Changing a minibinder against ApaG, candidate by candidate

The starting design was a 63-residue minibinder that laid its first strand along a strand of the target, the Co2+/Mg2+ efflux protein ApaG from a Saprospiraceae bacterium. All structures and binding outcomes here were predicted by computer, not measured.

Target sequence: MTSLTTKGVNVDIKVDFHTESDTDGRAGFIFIYHISIRNHNRFPVQLLSRHWRIFDSNGEVRYVDGEGVVGLQPIIEPDQIFDYSSFCNLSTELGTMSGTYTLENLHSGNLFEVDIPTFELATPAIMN

Starting binder: MSMLEIASQKKGDKWVLYVKYTYEDGTEKLNPPQVFNTKEEAEKKGEEYLEKLFEFLKNIPKK

Backbone model:
């Protein structure tokens, strides 16, 4: 479990290794990550976009950018939590993910970035 | 397929499940939102989507 608070917004992450995969002849390792975003500010925030950096231990780096999450730009009220899950497919048993969310303070209209703390993607075998 | 995202969100006294697929060419599919009476039911359905996808990925040889 990895957690970080940036400008009153907490990002909490849990990761599980799910299975090996073979997609279109490419072997891979599927990790599920569960993200909880909690707003500790006194103003509502809206999650506008995300930026991901994905590192695979074979040296490959991928970037993923997109509007919102799950087809939503959720508004998170003071003290509310927004949860979502997704997966990451690595070519190896070990890697990391990190990034940022861009949010809007809905009272001021100001945009700000919230850090997604670096978290490890590792199979049980590699962790021993 | 390159990404599957799942969220459940409370709307009034119900729970709405959102599911989005993103394919390698960048195209997206949003499932119609599904409504449940409890958070647990929405989460269980979300897990079914993940399990179904992973079973599909785990067992695909190209033919």
């Amino acid at each position: 479990m990895t957690s970080l608070t940036t400008k009153g917004v907490n990002v909490d992450i849990k990761v599980d290794f799910h299975t090996e995969s073979d997609t279109d002849g490419r072997a891979g390792f599927i990790f599920i990550y569960h993200i909880s975003i909690r707003n500790h500010n006194r103003f509502p925030v809206q999650l506008l976009s995300r930026h991901w950096r994905i590192f695979d231990s074979n040296g490959e780096v991928r970037y993923v950018d997109g509007e919102g999450v799950v087809g939503l730009q959720p508004i998170i009220e003071p003290d509310q939590i927004f949860d979502y899950s997704s997966f990451c497919n690595l070519s190896t048993e070990l890697g990391t993910m990190s990034g940022t969310y861009t949010l809007e303070n809905l009272h001021s209209g100001n945009l700000f970035e919230v850090d997604i703390p670096t978290f490890e993607l590792a199979t049980p075998a590699i962790m021993n | 397929m390159s990404m599957l995202e799942i969220a459940s969100q409370k709307k009034g006294d119900k729970w709405v499940l959102y599911v989005k697929y993103t394919y390698e060419d960048g195209t997206e599919k949003l499932n119609p939102p599904q409504v449940f009476n409890t958070k647990e039911e929405a989460e269980k359905k979300g897990e079914e989507y993940l399990e179904k996808l992973f079973e599909f990925l785990k067992n695909i040889p190209k033919k």

The binder's Ile6 paired backbone to backbone with target Ser85, and its Glu5 formed a salt bridge with target Arg50. From the second strand, Tyr18 and Lys20 leaned on target Val70, while helix residue Phe54 rested against target His18, Ile30, Ile32 and Phe87. Each candidate was made from the best design so far, the parent, and compared with it.

The first candidate had glutamine in place of Lys63, and predicted affinity stayed about level. Neither residue made steady contact with the target from this position at the binder's tail, so the change was not kept.

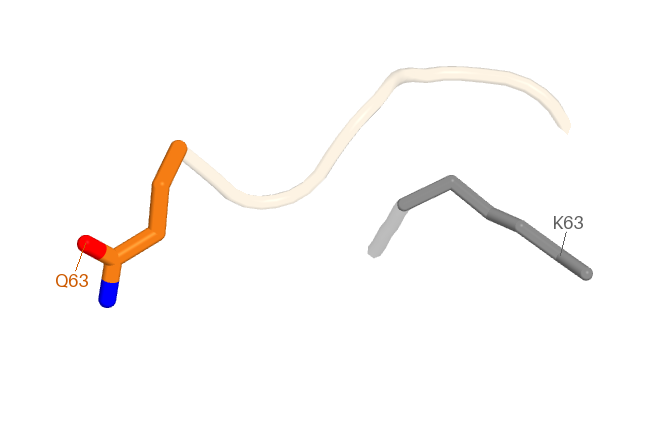
Glutamine (orange) in place of Lys63 (gray, overlaid on the new pose), with no target residue, otherwise blue, near enough to draw. Here and below, any dashes link polar atoms that lie close in one sampled model; the text counts only contacts that most of the models share.

With valine in place of Tyr18, computed binding went down. The tyrosine had reached from the second strand to target Val70 and Leu72; with valine, the complex could not be modelled confidently. The shorter side chain probably could not cover that hydrophobic patch, and tyrosine stayed.

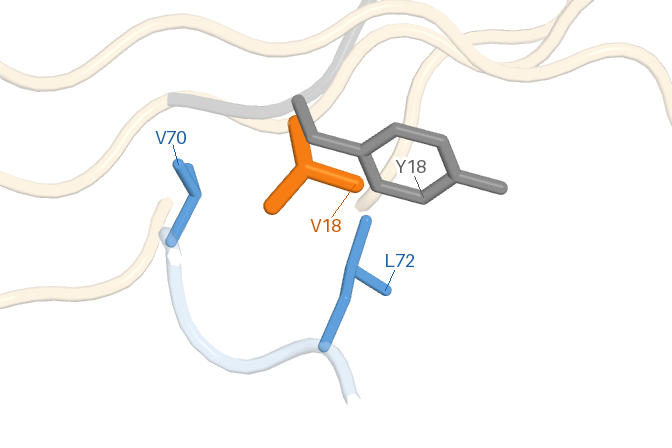
Valine in place of Tyr18, with target Val70 and Leu72.

Asparagine in place of Met3 gave a predicted gain. Methionine had lain against target Val64, whereas asparagine hydrogen-bonded to target Ser86. That bond near the start of the first strand may have outweighed the lost hydrophobic contacts, which included binder Tyr18's with Val70. This became the parent.

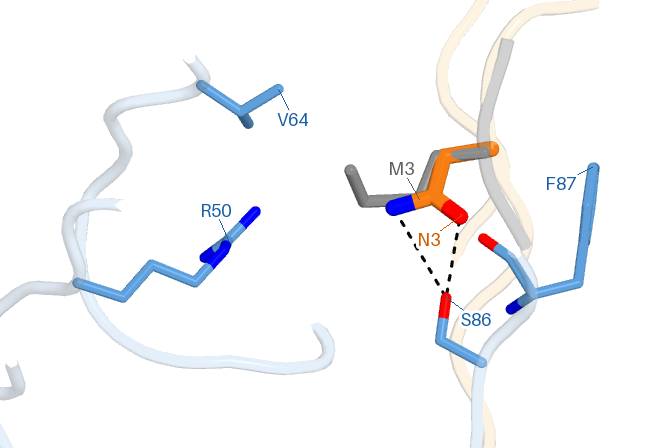
Asparagine in place of Met3, with target Arg50, Val64, Ser86 and Phe87.

Next came glycine in place of Ala7, methionine in place of Gln9 and leucine in place of Ile60, and predicted affinity rose sharply. Glutamine had only grazed the target, but methionine settled against its Ile76, Gln80 and Phe82, a largely hydrophobic site suited to a long nonpolar chain. Glycine gave up most of alanine's contact with target Val70, Phe82 and Tyr84, and Leu60, in a loop, had no lasting partner.

Elsewhere, binder Ser8 paired with the backbone of target Asp83, Lys10 made a backbone hydrogen bond to target Gln80, and Tyr18 met target Phe82. Losing alanine's methyl may have let the strands close up, though this candidate could not apportion credit. All three changes were carried forward.

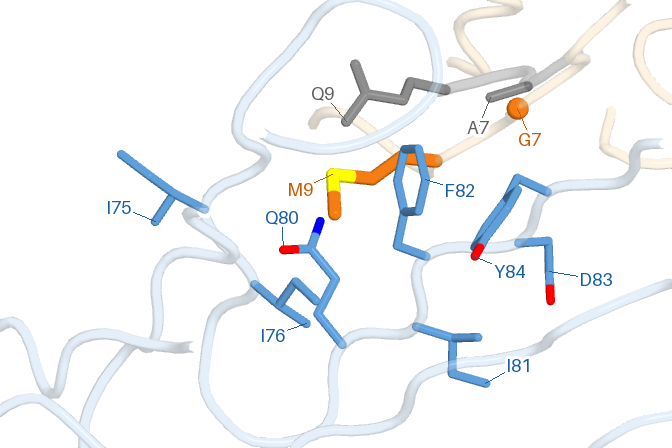
Methionine in place of Gln9 and glycine in place of Ala7, with target Ile76, Gln80, Phe82 and Tyr84.

Aspartate in place of Met9 was expected to reduce affinity. It kept target Phe82 but no longer reached Ile76 or Gln80, and the contacts of binder Lys10 with Gln80 and Tyr18 with Phe82 disappeared. A short, charged side chain seemed a poor fit here, so methionine remained.

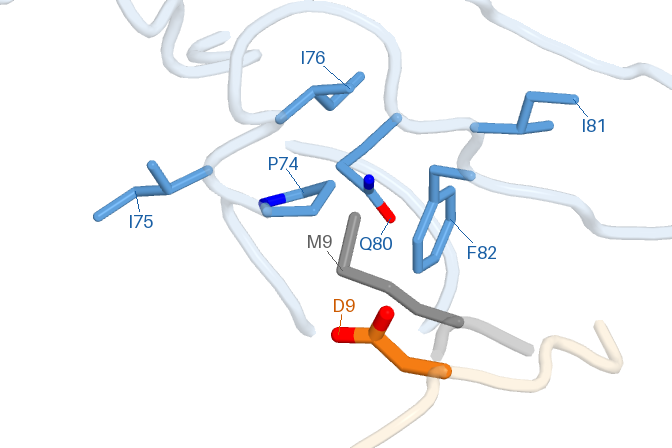
Aspartate in place of Met9, with target Ile76, Gln80 and Phe82.

Threonine in place of Ser2 left computed binding essentially unchanged. Both residues only brushed target Phe87, and binder Met1 took over from Leu4 against that ring. The parent stood.

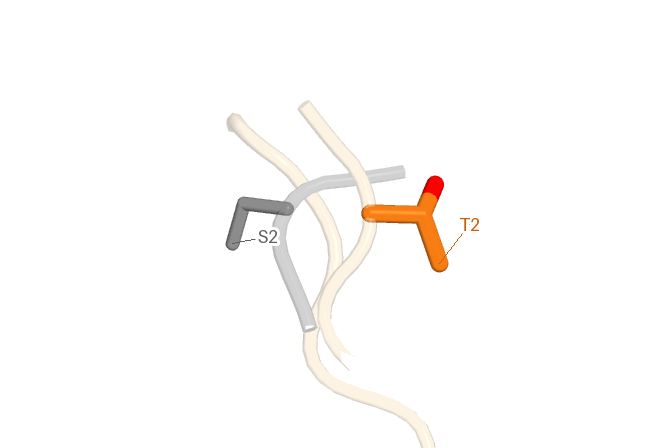
Threonine in place of Ser2, with no target residue near enough to draw.

With alanine in place of Ser2, predicted affinity again held steady. Alanine skimmed target Phe87 just as serine had, suggesting that the hydroxyl contributed little. Serine was retained.

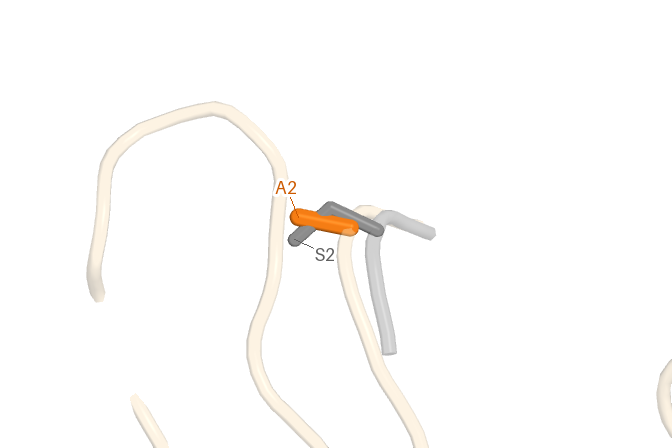
Alanine in place of Ser2, with no target residue within drawing range.

Arginine in place of Glu5 brought a large predicted loss. Glutamate had rested on target Val70 and hydrogen-bonded to its backbone, while arginine left the binder without a reliable placement. A bulky positive side chain near target Arg50 was a plausible cause, and the change was dropped.

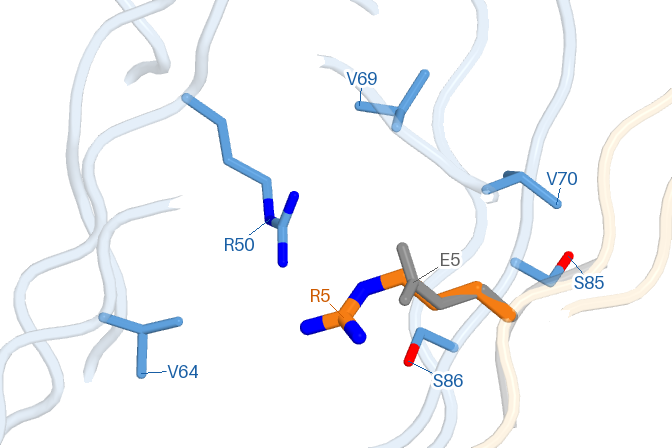
Arginine in place of Glu5, with target Arg50, Val70 and Ser86.

For glutamate in place of Ser8, predicted affinity was lower. The backbone pairing with target Asp83 survived, but the new carboxylate sat close to that residue's own negative charge and probably repelled it. Binder Tyr18 also left target Phe82. The parent kept its serine.

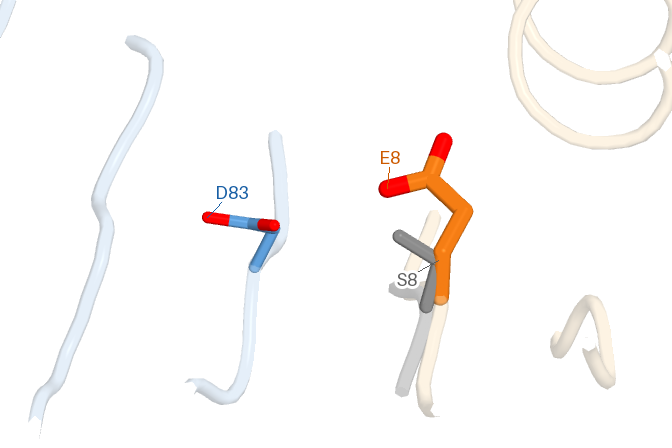
Glutamate in place of Ser8, beside target Asp83.

Another candidate combined tryptophan in place of Asn3, tyrosine in place of Val19 and asparagine in place of Lys39, and computed binding went down steeply. Tryptophan lost the hydrogen bond to target Ser86 and made only glancing contact there and with Arg50 and Phe87. Position 19 stayed at the fringe of target Val70, and position 39, in the helix, lost its faint contact with target Asp83. The missing bond may have mattered, but no change was tested alone, and none was kept.

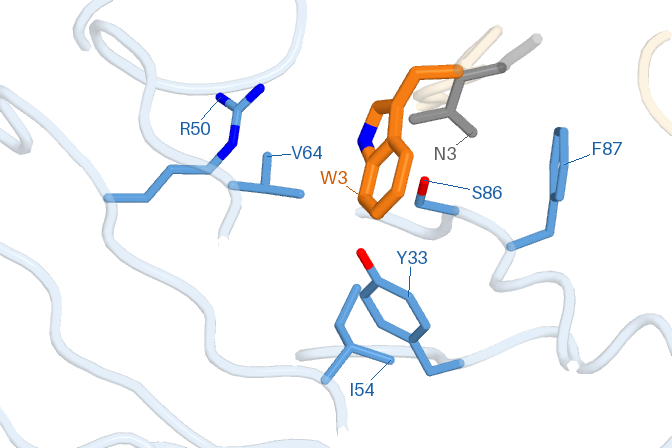
Tryptophan in place of Asn3, with target Arg50, Val64, Ser86 and Phe87.

Isoleucine in place of Ser8 made no real difference to predicted affinity and was not adopted. The backbone pairing with target Asp83 held. Binder Tyr18 lost target Phe82 here too, which pointed to charge as the likelier reason for glutamate's result.

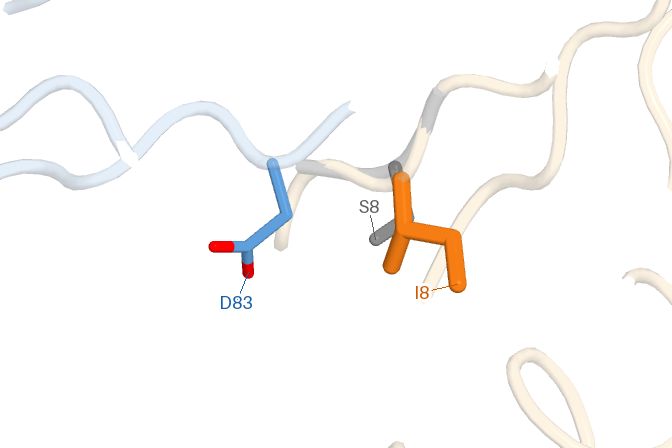
Isoleucine in place of Ser8, beside target Asp83.

With valine in place of Ile6, proline in place of Gly7 and aspartate in place of Glu24, predicted affinity fell a long way. The binder shifted, putting Val6 against target Phe87 and Pro7 against target Val69 and Val70; loop position 24 stayed clear of the target. Backbone pairing with target Ser85 and Asp83 vanished, along with the hydrogen bonds from binder Asn3 and Glu5, and new contacts elsewhere did not compensate. Proline, which lacks a backbone NH and distorts strands, was the likeliest culprit, although it was not isolated. The parent was unchanged.

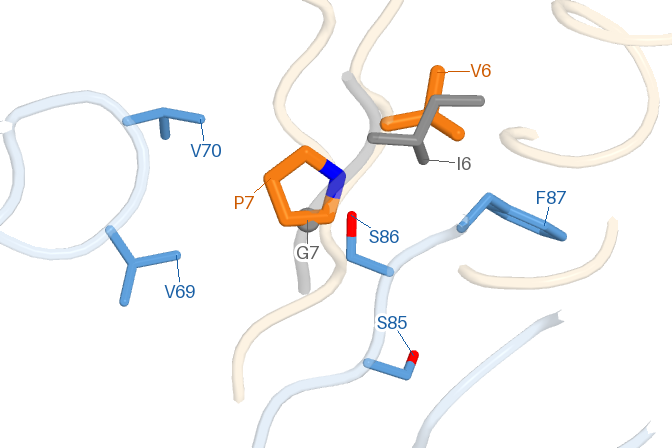
Proline in place of Gly7 and valine in place of Ile6, the old binder overlaid on the new pose, with target Val69, Val70, Ser85 and Phe87.

Leucine in place of Lys20 was expected to enhance affinity. Lysine had touched target Val70 from the second strand while holding a positive charge near target Arg50. Leucine kept Val70, added Gly71 and removed that charge, so better packing and less repulsion may both have helped. This became the parent.

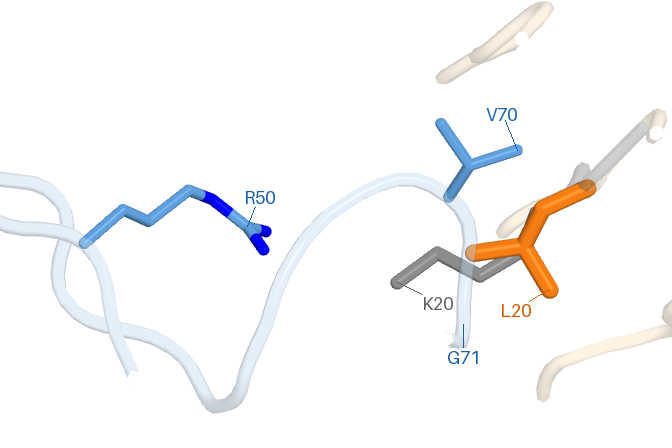
Leucine in place of Lys20, with target Arg50, Val70 and Gly71.

Then came aspartate in place of Glu5, isoleucine in place of Leu50 and phenylalanine in place of Leu53, and predicted affinity was higher. Aspartate stayed against target Val70 but traded the hydrogen bond to its backbone for one to Ser86. In the helix, position 50 went from grazing target Ile32 to resting on Phe87, while position 53 lost its hold on that ring. Binder Asn3 and Leu4 gave up their hydrogen bonds to Ser86, and Phe54 left Ile32. These mixed exchanges did not clearly explain the result, and the three changes went forward together.

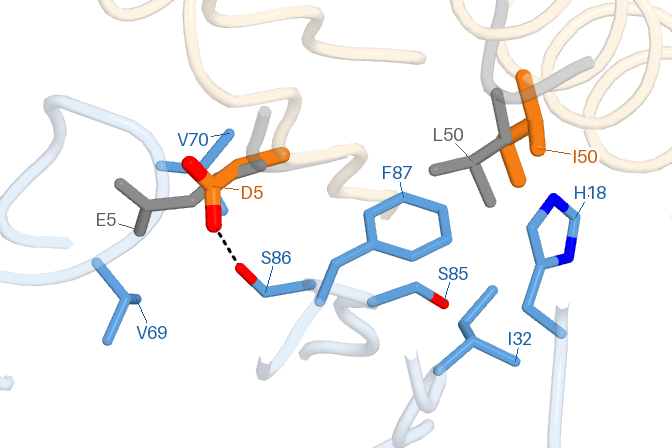
Aspartate in place of Glu5 and isoleucine in place of Leu50, with target Ile32, Val70, Ser86 and Phe87.

Lysine in place of Asp5 produced a predicted loss. It still touched target Val70 and hydrogen-bonded to Ser86, but brought a positive charge near target Arg50. Repulsion would fit both this result and the earlier one with arginine. Aspartate stayed.

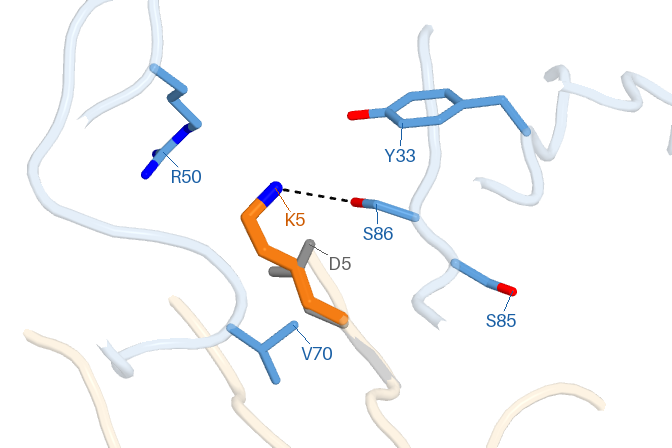
Lysine in place of Asp5, with target Arg50, Val70 and Ser86.

With leucine in place of Ser8, computed binding hardly moved. The link to target Asp83 ran through the backbone, which leucine supplied just as well, and the parent stood.

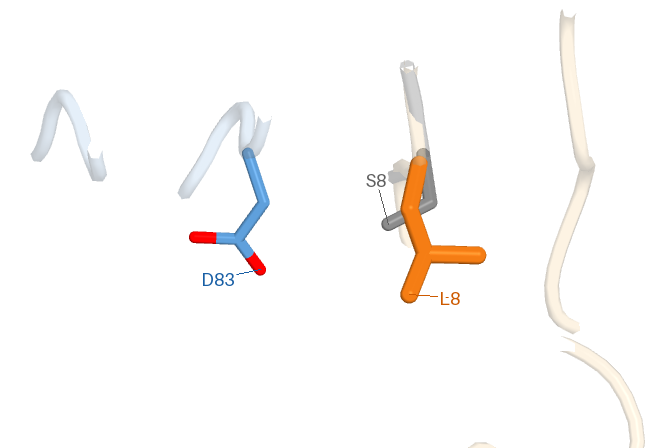
Leucine in place of Ser8, beside target Asp83.

Threonine in place of Ser8 was expected to leave affinity about the same. The backbone pairing persisted, and binder Lys39 gained a salt bridge with target Asp83, without evident benefit. Serine was kept.

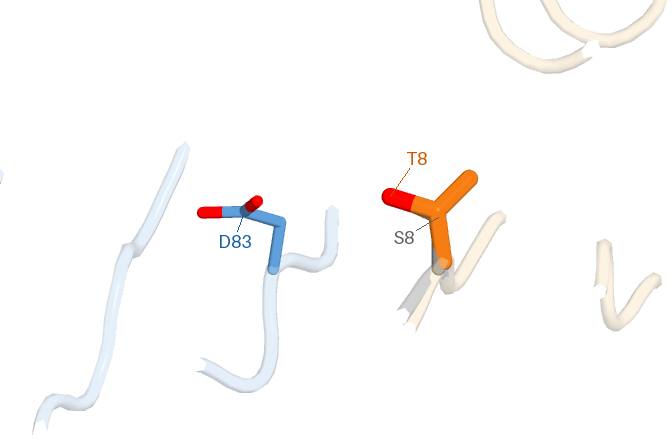
Threonine in place of Ser8, beside target Asp83.

When alanine stood in place of Met9, predicted affinity fell. Like aspartate, it touched target Phe82 but missed Ile76 and Gln80, suggesting that reach mattered here even without a charge. New contacts of binder Ile50 with target Ile32 and Phe53 with target Phe87 did not make up the difference, and methionine remained.

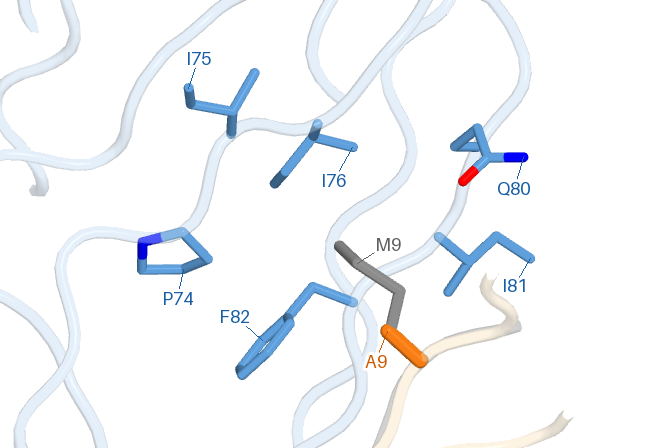
Alanine in place of Met9, with target Ile76, Gln80 and Phe82.

The best design overall carried Asn3, Asp5, Gly7, Met9, Leu20, Ile50, Phe53 and Leu60. Its predicted affinity was far higher than the starting design's, and its interface was modelled with confidence.

Final binder: MSNLDIGSMKKGDKWVLYVLYTYEDGTEKLNPPQVFNTKEEAEKKGEEYIEKFFEFLKNLPKK

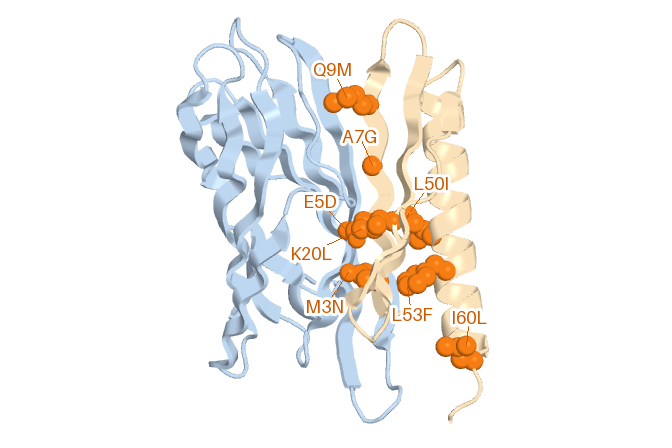
The final complex, with the target pale blue, the binder pale orange and side chains that differ from the start as orange spheres.

For this target, the predictions favored an unbroken binder strand, with backbone hydrogen bonds from positions 6, 8 and 10 to target Ser85, Asp83 and Gln80. They favored a long nonpolar side chain at binder position 9, reaching target Ile76 and Phe82, and an acidic one at position 5, beside target Val70 and Ser86. Tyrosine at 18 and leucine at 20 suited the target's loop from Val70 to Leu72, while hydrophobic Leu4, Ile50 and Phe54 gathered around target Phe87.

Binder positions 2 and 63 tolerated the changes tried, and position 8 accepted every uncharged residue offered. The predictions argued against positive charge near target Arg50, negative charge beside target Asp83, short side chains at binder positions 9 and 18, and probably proline within the pairing strand.